# Nanobody mutations against a Gigasporaceae membrane-family protein

The target is a Ser-Thr-rich glycosyl-phosphatidyl-inositol-anchored membrane family-domain-containing protein from Gigasporaceae.

Target sequence, possibly a single domain: MKYLNFIIIILASINHILADECNGWRITSPIAEGLVWTAGQYYDVSWEPGNSQVETVDIVDLYTDNNELTATQWNGPISVKTLTTGNFQLQVSSTGIYYLNVTATTSSGGKCSLNSVSFTIITESPGPSSSDTSMSPAPTSSSVPTSSPTPEDP

Starting nanobody, numbered sequentially along the chain: QVQLQESGGGLVQAGGSLRLSCAVSGSSFILKTTDWYRQAPGKQRELVASLFYSGPTNYADSVKGRFTITRDNAKNTVYLQMNSLKPEDTAVYYCHAFANYYSPKALTENYWGQGTQVTVSS

Modelled complex:
Amino acid sequence: MKYLNFIIIILASINHILADECNGWRITSPIAEGLVWTAGQYYDVSWEPGNSQVETVDIVDLYTDNNELTATQWNGPISVKTLTTGNFQLQVSSTGIYYLNVTATTSSGGKCSLNSVSFTIITESPGPSSSDTSMSPAPTSSSVPTSSPTPEDP
Amino acid sequence: QVQLQESGGGLVQAGGSLRLSCAVSGSSFILKTTDWYRQAPGKQRELVASLFYSGPTNYADSVKGRFTITRDNAKNTVYLQMNSLKPEDTAVYYCHAFANYYSPKALTENYWGQGTQVTVSS
């Protein structure tokens, strides 16, 4: 079956070249299965640039599992070499299943994006309040490569 | 299947203003960003301004305070208002869109317009 698309593969290669500049850039947190975040608590998004051409990370947006944009959670730009957004306060009004979309700019001026795993966000009735519970910067349910930068200070 | 068409380029005296337009057409796509880039002869293409679908904007330091990116959602058109133009702003200006087909989880692709020339005379 793979041989029938040889000509199509050649034509698609032009479009694939633009996608290749994104190759190697990956989210390193959040990545855990069964992850639960709590609205109003502080979290970060972390990545590895790998051999990609990514230079800056621009924005982190939150989507419902039904692909509806809810809100921007973090706004850059920041150097990709920083490896993390740093802490941001999660702003979500409804309990549900969500994923993050991270957008970056490459050295050629193109854009790349990554989606995180889908995960649960819960809302607590009384108070979102700062980072008291299990929400210290270690989303330990994440099976992550260790991120190098550690200062997640509010 | 996003198509971008720039307009509004031309020759202008230093200190003048121009407004570039980028008409975005196609069906069943979700824009993540719409952006303006420029490229002077012999130089690398550089980002001038970004407008994210979620609302934020970013500008290159060299144009901050002078250029403004905006969007008219009803016309599906992105604008670059360029004020206090300098000879260094002379370039081909490209509209760019980062978009996917009806699903934010689908592969997002880069789309480029043909470019419009801006020439700022001293």

All structures and outcomes here are computed predictions, and none has been tested experimentally.

## The face toward target Lys111

Trial 1 mutates binder Asp35 to Gln in CDR1, where the aspartate only grazes target Lys111. The variant scores far below the starting design and has no reliable binding pose. Removing a negative charge near the lysine may cost more than so light a contact suggests.

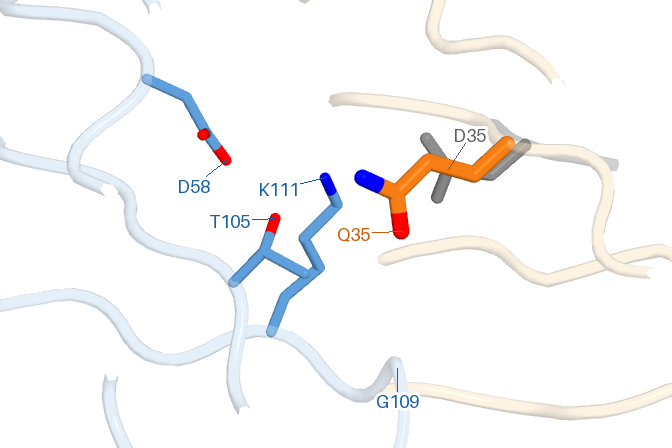
Asp35 to Gln on the earlier pose near target Asp58, Thr105, Gly109 and Lys111, with the old side chain gray, the new one orange and target residues blue. Each close-up shows one of several predicted models, with close polar atoms joined by dashes; the description keeps to bonds found in a majority of the models.

Trial 2 combines Thr33 to His in CDR1 with Phe98 to Tyr and Asn110 to Gln in CDR3. Thr33 lightly touches target Thr103 and Lys111, while Phe98 packs against both and against target Cys112 and Ser113. Asn110 rests on target Gly110 and hydrogen-bonds to the Lys111 backbone. The result is a large predicted loss, with the binder's position uncertain. All three side chains grow, so crowding is plausible, but their effects cannot be separated.

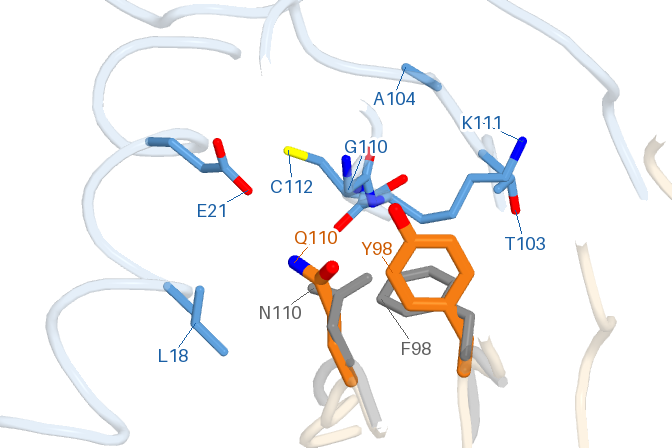
Phe98 to Tyr and Asn110 to Gln on the earlier pose, near target Thr103, Gly110, Lys111 and Cys112.

## CDR2 near target Asn75

Trial 3 changes binder Pro56 to Asn, replacing a ring that lies against target Ile59 and Asn75. Predicted binding is sharply reduced, and no dependable complex emerges. Proline probably supplies both a compact nonpolar surface and a backbone restraint that asparagine lacks.

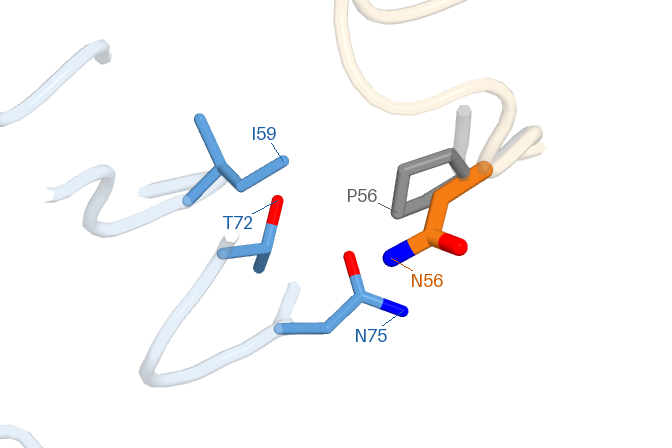
Pro56 to Asn on the earlier pose, beside target Ile59, Thr72 and Asn75.

Trial 4 makes three binder mutations: Asp35 to Gln, Asn58 to Trp and Asn110 to Gln. Asp35 sits near target Lys111, Asn58 brushes target Asn75, Gly76 and Pro77, and Asn110 contacts target Gly110 and the Lys111 backbone. The combination is far inferior by the score and cannot be placed with confidence. Asp35 to Gln causes a large loss alone, so little can be learned about the other two.

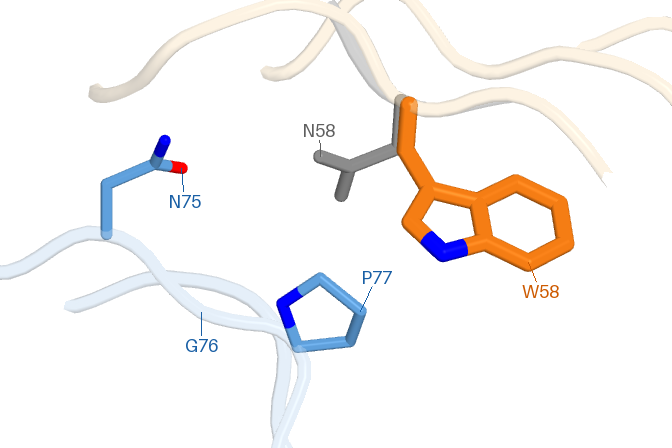
Asn58 to Trp on the earlier pose, beside target Asn75, Gly76 and Pro77.

Trial 5 tests binder Asn58 to Tyr alone, at the same light contact with target Asn75, Gly76 and Pro77. It is predicted to be strongly deleterious, leaving the pose unresolved. A rigid aromatic ring may fit poorly against this stretch of the target.

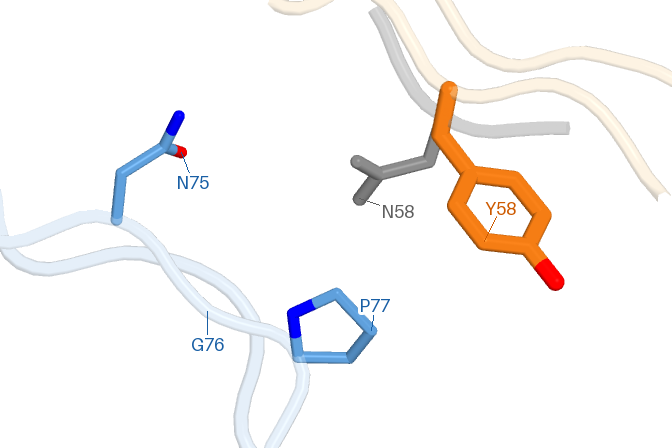
Asn58 to Tyr beside target Asn75, Gly76 and Pro77.

## Contacts from CDR3 and CDR2

Trial 6 changes Lys105 to Glu in CDR3, where the lysine forms a salt bridge with target Asp65 and leans on target Tyr99. Predicted binding is essentially unchanged, and the starting design is retained. Glu105 has no persistent target contact, while binder Arg45 gains a hydrogen bond to the backbone of target Ser108. The salt bridge appears dispensable, or the new bond offsets its loss.

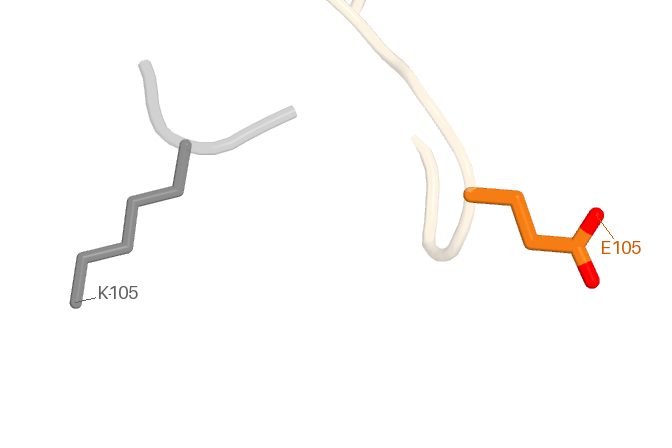
Lys105 to Glu with the old binder laid onto the new pose and no target residue close enough to draw.

Trial 7 combines binder Phe52 to Tyr, Pro56 to Arg and Pro104 to Arg. Phe52 covers target Asp58 and Ile59, and Pro56 meets target Ile59 and Asn75. Pro104 lies against target Tyr63 and Asn67, its backbone hydrogen-bonding to target Asn115. The variant scores far below the best design so far, without a trustworthy pose. Losing two prolines could loosen both loops, though no single mutation can be blamed.

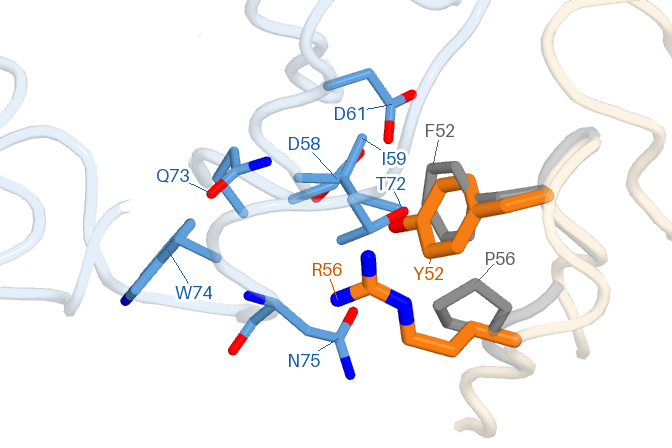
Phe52 to Tyr and Pro56 to Arg on the earlier pose, near target Asp58, Ile59, Thr72 and Asn75.

Trial 8 mutates binder Phe52 to Leu, removing the ring that covers target Asp58 and Ile59. A large predicted loss follows, and the docking becomes uncertain. Leucine is also hydrophobic, so the site probably needs the broad, flat shape of phenylalanine.

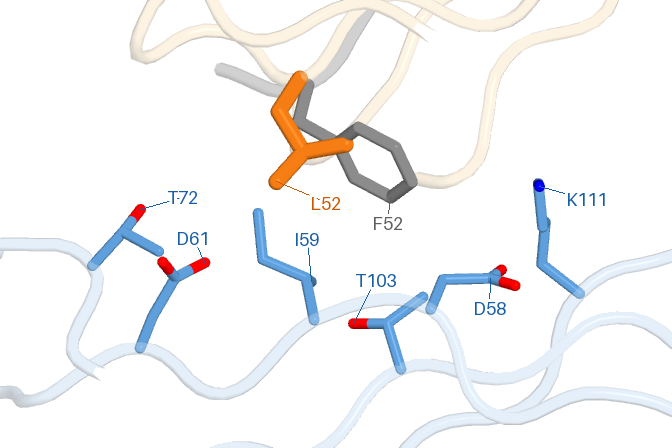
Phe52 to Leu on the earlier pose, near target Asp58, Ile59, Thr103 and Lys111.

Trial 9 changes binder Asn110 to Gly, where the asparagine touches target Gly110 and bonds to the Lys111 backbone. Predicted binding is greatly reduced, with no well-defined complex. Besides removing the side chain, glycine frees the backbone, which may unsettle the base of CDR3.

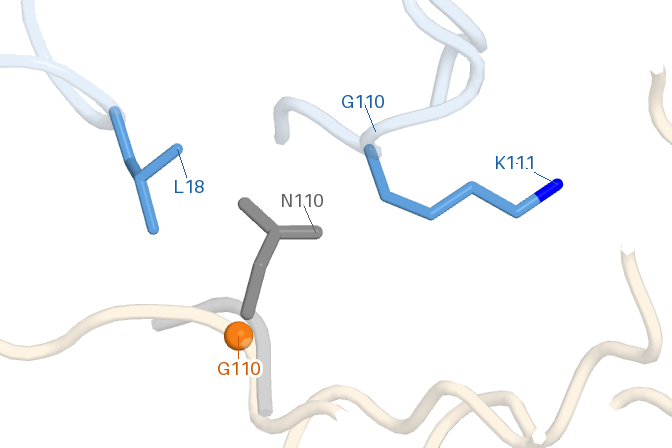
Asn110 to Gly on the earlier pose, near target Leu18, Gly110 and Lys111.

## CDR2 along target Asp58 to Pro77

Trial 10 mutates binder Ser54 to Asp, replacing a hydroxyl that hydrogen-bonds to target Asp61 and Thr72. The mutation is predicted to be highly deleterious, and the binder's placement is unreliable. Aspartate likely trades a hydrogen-bond donor for a charge that Asp61 repels.

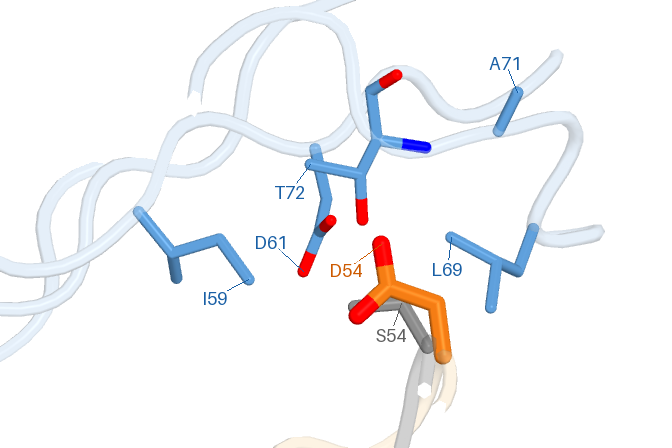
Ser54 to Asp on the earlier pose, near target Asp61, Leu69 and Thr72.

Trial 11 changes binder Pro56 to Lys at the contact with target Ile59 and Asn75. It scores far below the best design so far and yields no credible pose. Like asparagine, a flexible lysine seems unable to reproduce proline's shape and rigidity.

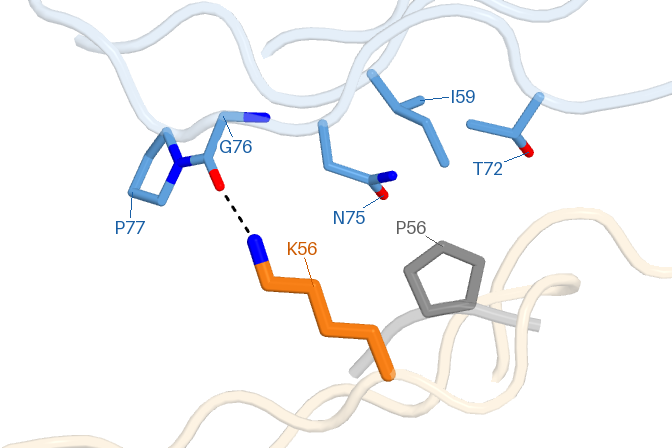
Pro56 to Lys beside target Ile59, Thr72 and Asn75.

Trial 12 mutates binder Asn58 to Arg, where the asparagine skims target Asn75, Gly76 and Pro77. Predicted binding is improved, and this variant becomes the best design so far. Arg58 forms a salt bridge with target Asp58, hydrogen-bonds to that residue's backbone and to target Asn75, and packs against target Pro77. Its flexible reach and positive charge probably let it engage an acidic site in a way tyrosine cannot.

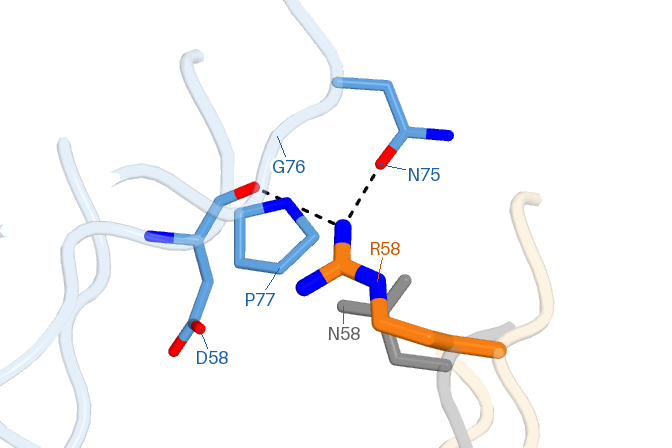
Asn58 to Arg beside target Asp58, Asn75, Gly76 and Pro77.

Trial 13 tests binder Pro56 to Asn with Arg58 in place, the proline now touching target Thr72 as well as Ile59 and Asn75. The variant is far inferior by the score, with an indeterminate pose. The nearby arginine apparently does not relieve the need for proline.

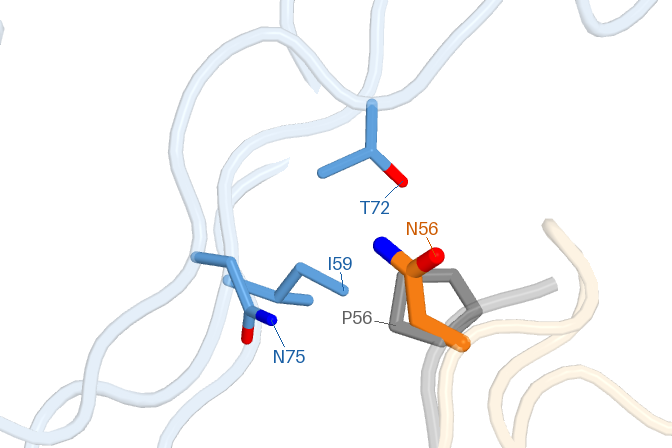
Pro56 to Asn overlaid on the earlier design's pose, with target Ile59, Thr72 and Asn75.

## Across the three CDRs

Trial 14 changes binder Asp35 to Asn, at its faint contact with target Lys111. The predicted loss is large, and no reliable pose is found. Asparagine nearly matches aspartate in size, so this result and that for glutamine point to the negative charge as the important feature.

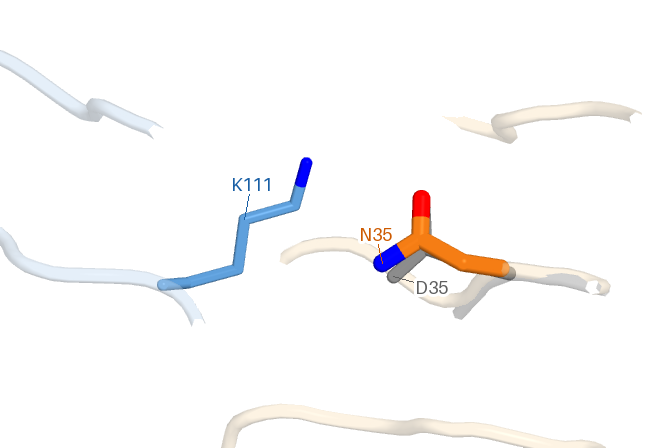
Asp35 to Asn on the earlier pose, beside target Lys111.

Trial 15 mutates Asn100 to Glu in CDR3, where the asparagine has no lasting target contact. It brings a large predicted gain and is carried forward alongside Arg58. Glu100 makes no lasting contact either, but binder Asp35 now forms a salt bridge with target Lys111, and binder Thr33 packs against that lysine. Binder Phe98 loses target Thr103, and binder Pro104 loses target Asn67. The benefit seems indirect, perhaps through a small shift in how the nanobody sits.

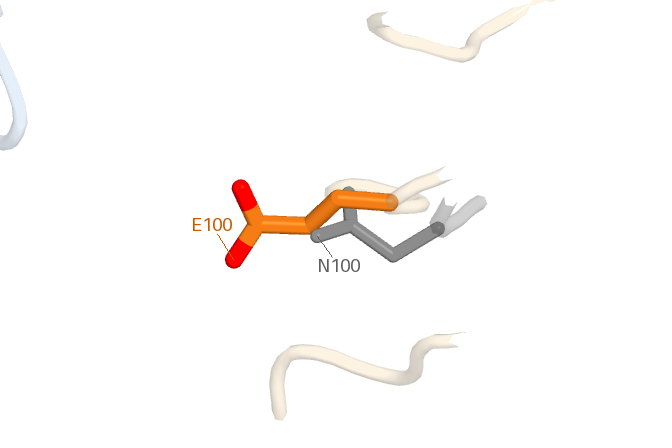
Asn100 to Glu with the old binder laid onto the new pose and no target residue near enough to show.

Trial 16 combines binder Tyr53 to His, Lys105 to Arg and Asn110 to Asp. Tyr53 rests on target Leu69, Lys105 by now has no stable contact, and Asn110 meets target Gly110 and the Lys111 backbone. The variant scores above the best design so far, and all three mutations are kept.

His53 only grazes target Leu69, and neither Arg105 nor Asp110 holds a contact. Elsewhere, binder Ile30 gains packing against target Tyr63 and Asn67, as does binder Lys32 against target Asn101. Binder Thr33, Pro56 and Arg58 lose packing against target Lys111, Thr72 and Asp58, respectively. These changes do not clearly explain the gain, and no one mutation can be credited. They do suggest that Asn110's hydrogen bond is dispensable in this setting.

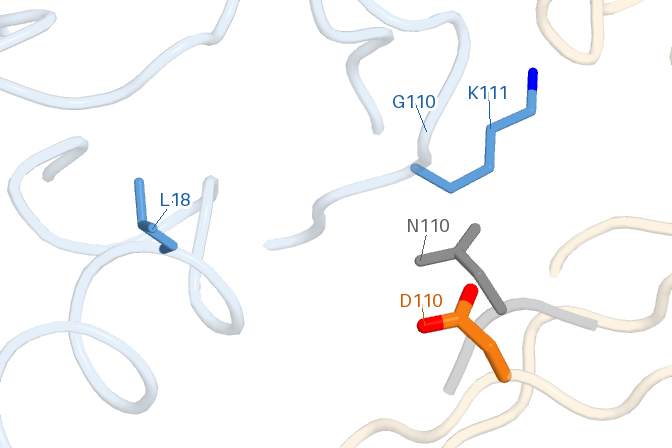
Asn110 to Asp near target Leu18, Gly110 and Lys111.

Trial 17 makes binder Asp35 to Gln, Pro56 to Tyr and Glu100 to Leu. Asp35 pairs with target Lys111, Pro56 lies against target Ile59 and Asn75, and Glu100 now hydrogen-bonds to target Asn115. Predicted binding is severely reduced, and the complex is poorly defined. Each mutation removes a residue favored in earlier trials, so any of them could contribute.

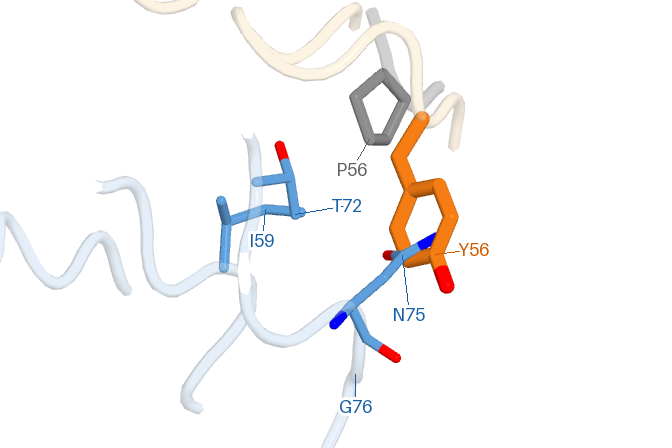
Pro56 to Tyr on the earlier pose, near target Ile59, Thr72, Asn75 and Gly76.

Trial 18 combines binder Ser50 to Glu, Arg58 to Tyr and Tyr102 to Arg. Ser50 hydrogen-bonds to target Lys111, Arg58 engages target Asp58, Asn75 and Pro77, and Tyr102 packs against target Asn67. The set is predicted to be strongly deleterious and gives no dependable pose. Tyrosine at position 58 cannot keep the salt bridge and was unfavorable alone, but the other mutations may also contribute.

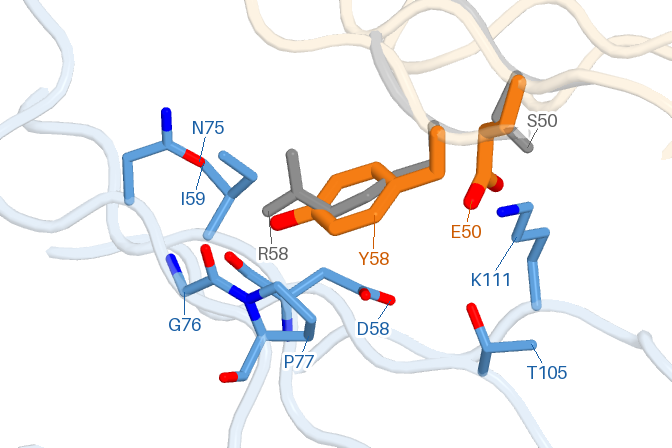
Arg58 to Tyr and Ser50 to Glu on the earlier pose, near target Asp58, Asn75, Pro77 and Lys111.

## The complete interface

The best design overall comes from trial 16 and carries Tyr53 to His, Asn58 to Arg, Asn100 to Glu, Lys105 to Arg and Asn110 to Asp. It scores far above the starting nanobody, and its interface is predicted with confidence.

Final sequence: QVQLQESGGGLVQAGGSLRLSCAVSGSSFILKTTDWYRQAPGKQRELVASLFHSGPTRYADSVKGRFTITRDNAKNTVYLQMNSLKPEDTAVYYCHAFAEYYSPRALTEDYWGQGTQVTVSS

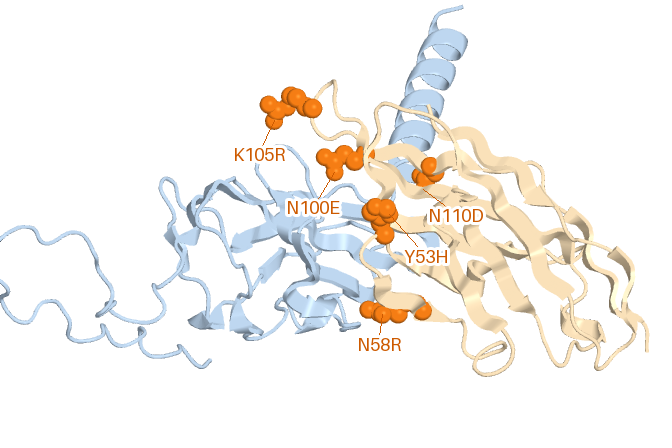
The final complex, with the target pale blue, the binder pale orange and side chains that differ from the start as orange spheres.

## What the target wants from a binder

Around target Lys111, the predictions favor a negative charge at binder position 35, accompanied by a hydrogen bond from Ser50 and packing from Phe98. Binder Tyr37 and Leu47 meet target Gly109 alongside.

In CDR2, they favor the aromatic Phe52 over target Asp58, Ile59 and Thr103, and the small hydroxyl of Ser54 beside target Asp61 and Thr72. Rigid Pro56 suits target Ile59 and Asn75, and a long, positive Arg58 reaches target Asp58.

Glutamate is favored at binder position 100, apparently for an indirect effect, although it bonds to target Asn115 in the final model. Binder Ile30, Lys32 and Tyr102 cover the patch formed by target Tyr63, Asn67 and Asn101. Position 105 seems tolerant of either charge, while His53, Arg105 and Asp110 are supported only as a group.

The predictions argue against neutralizing binder Asp35, swapping Phe52 for leucine, making position 54 acidic, replacing Pro56, putting an aromatic ring at position 58 or placing glycine at position 110.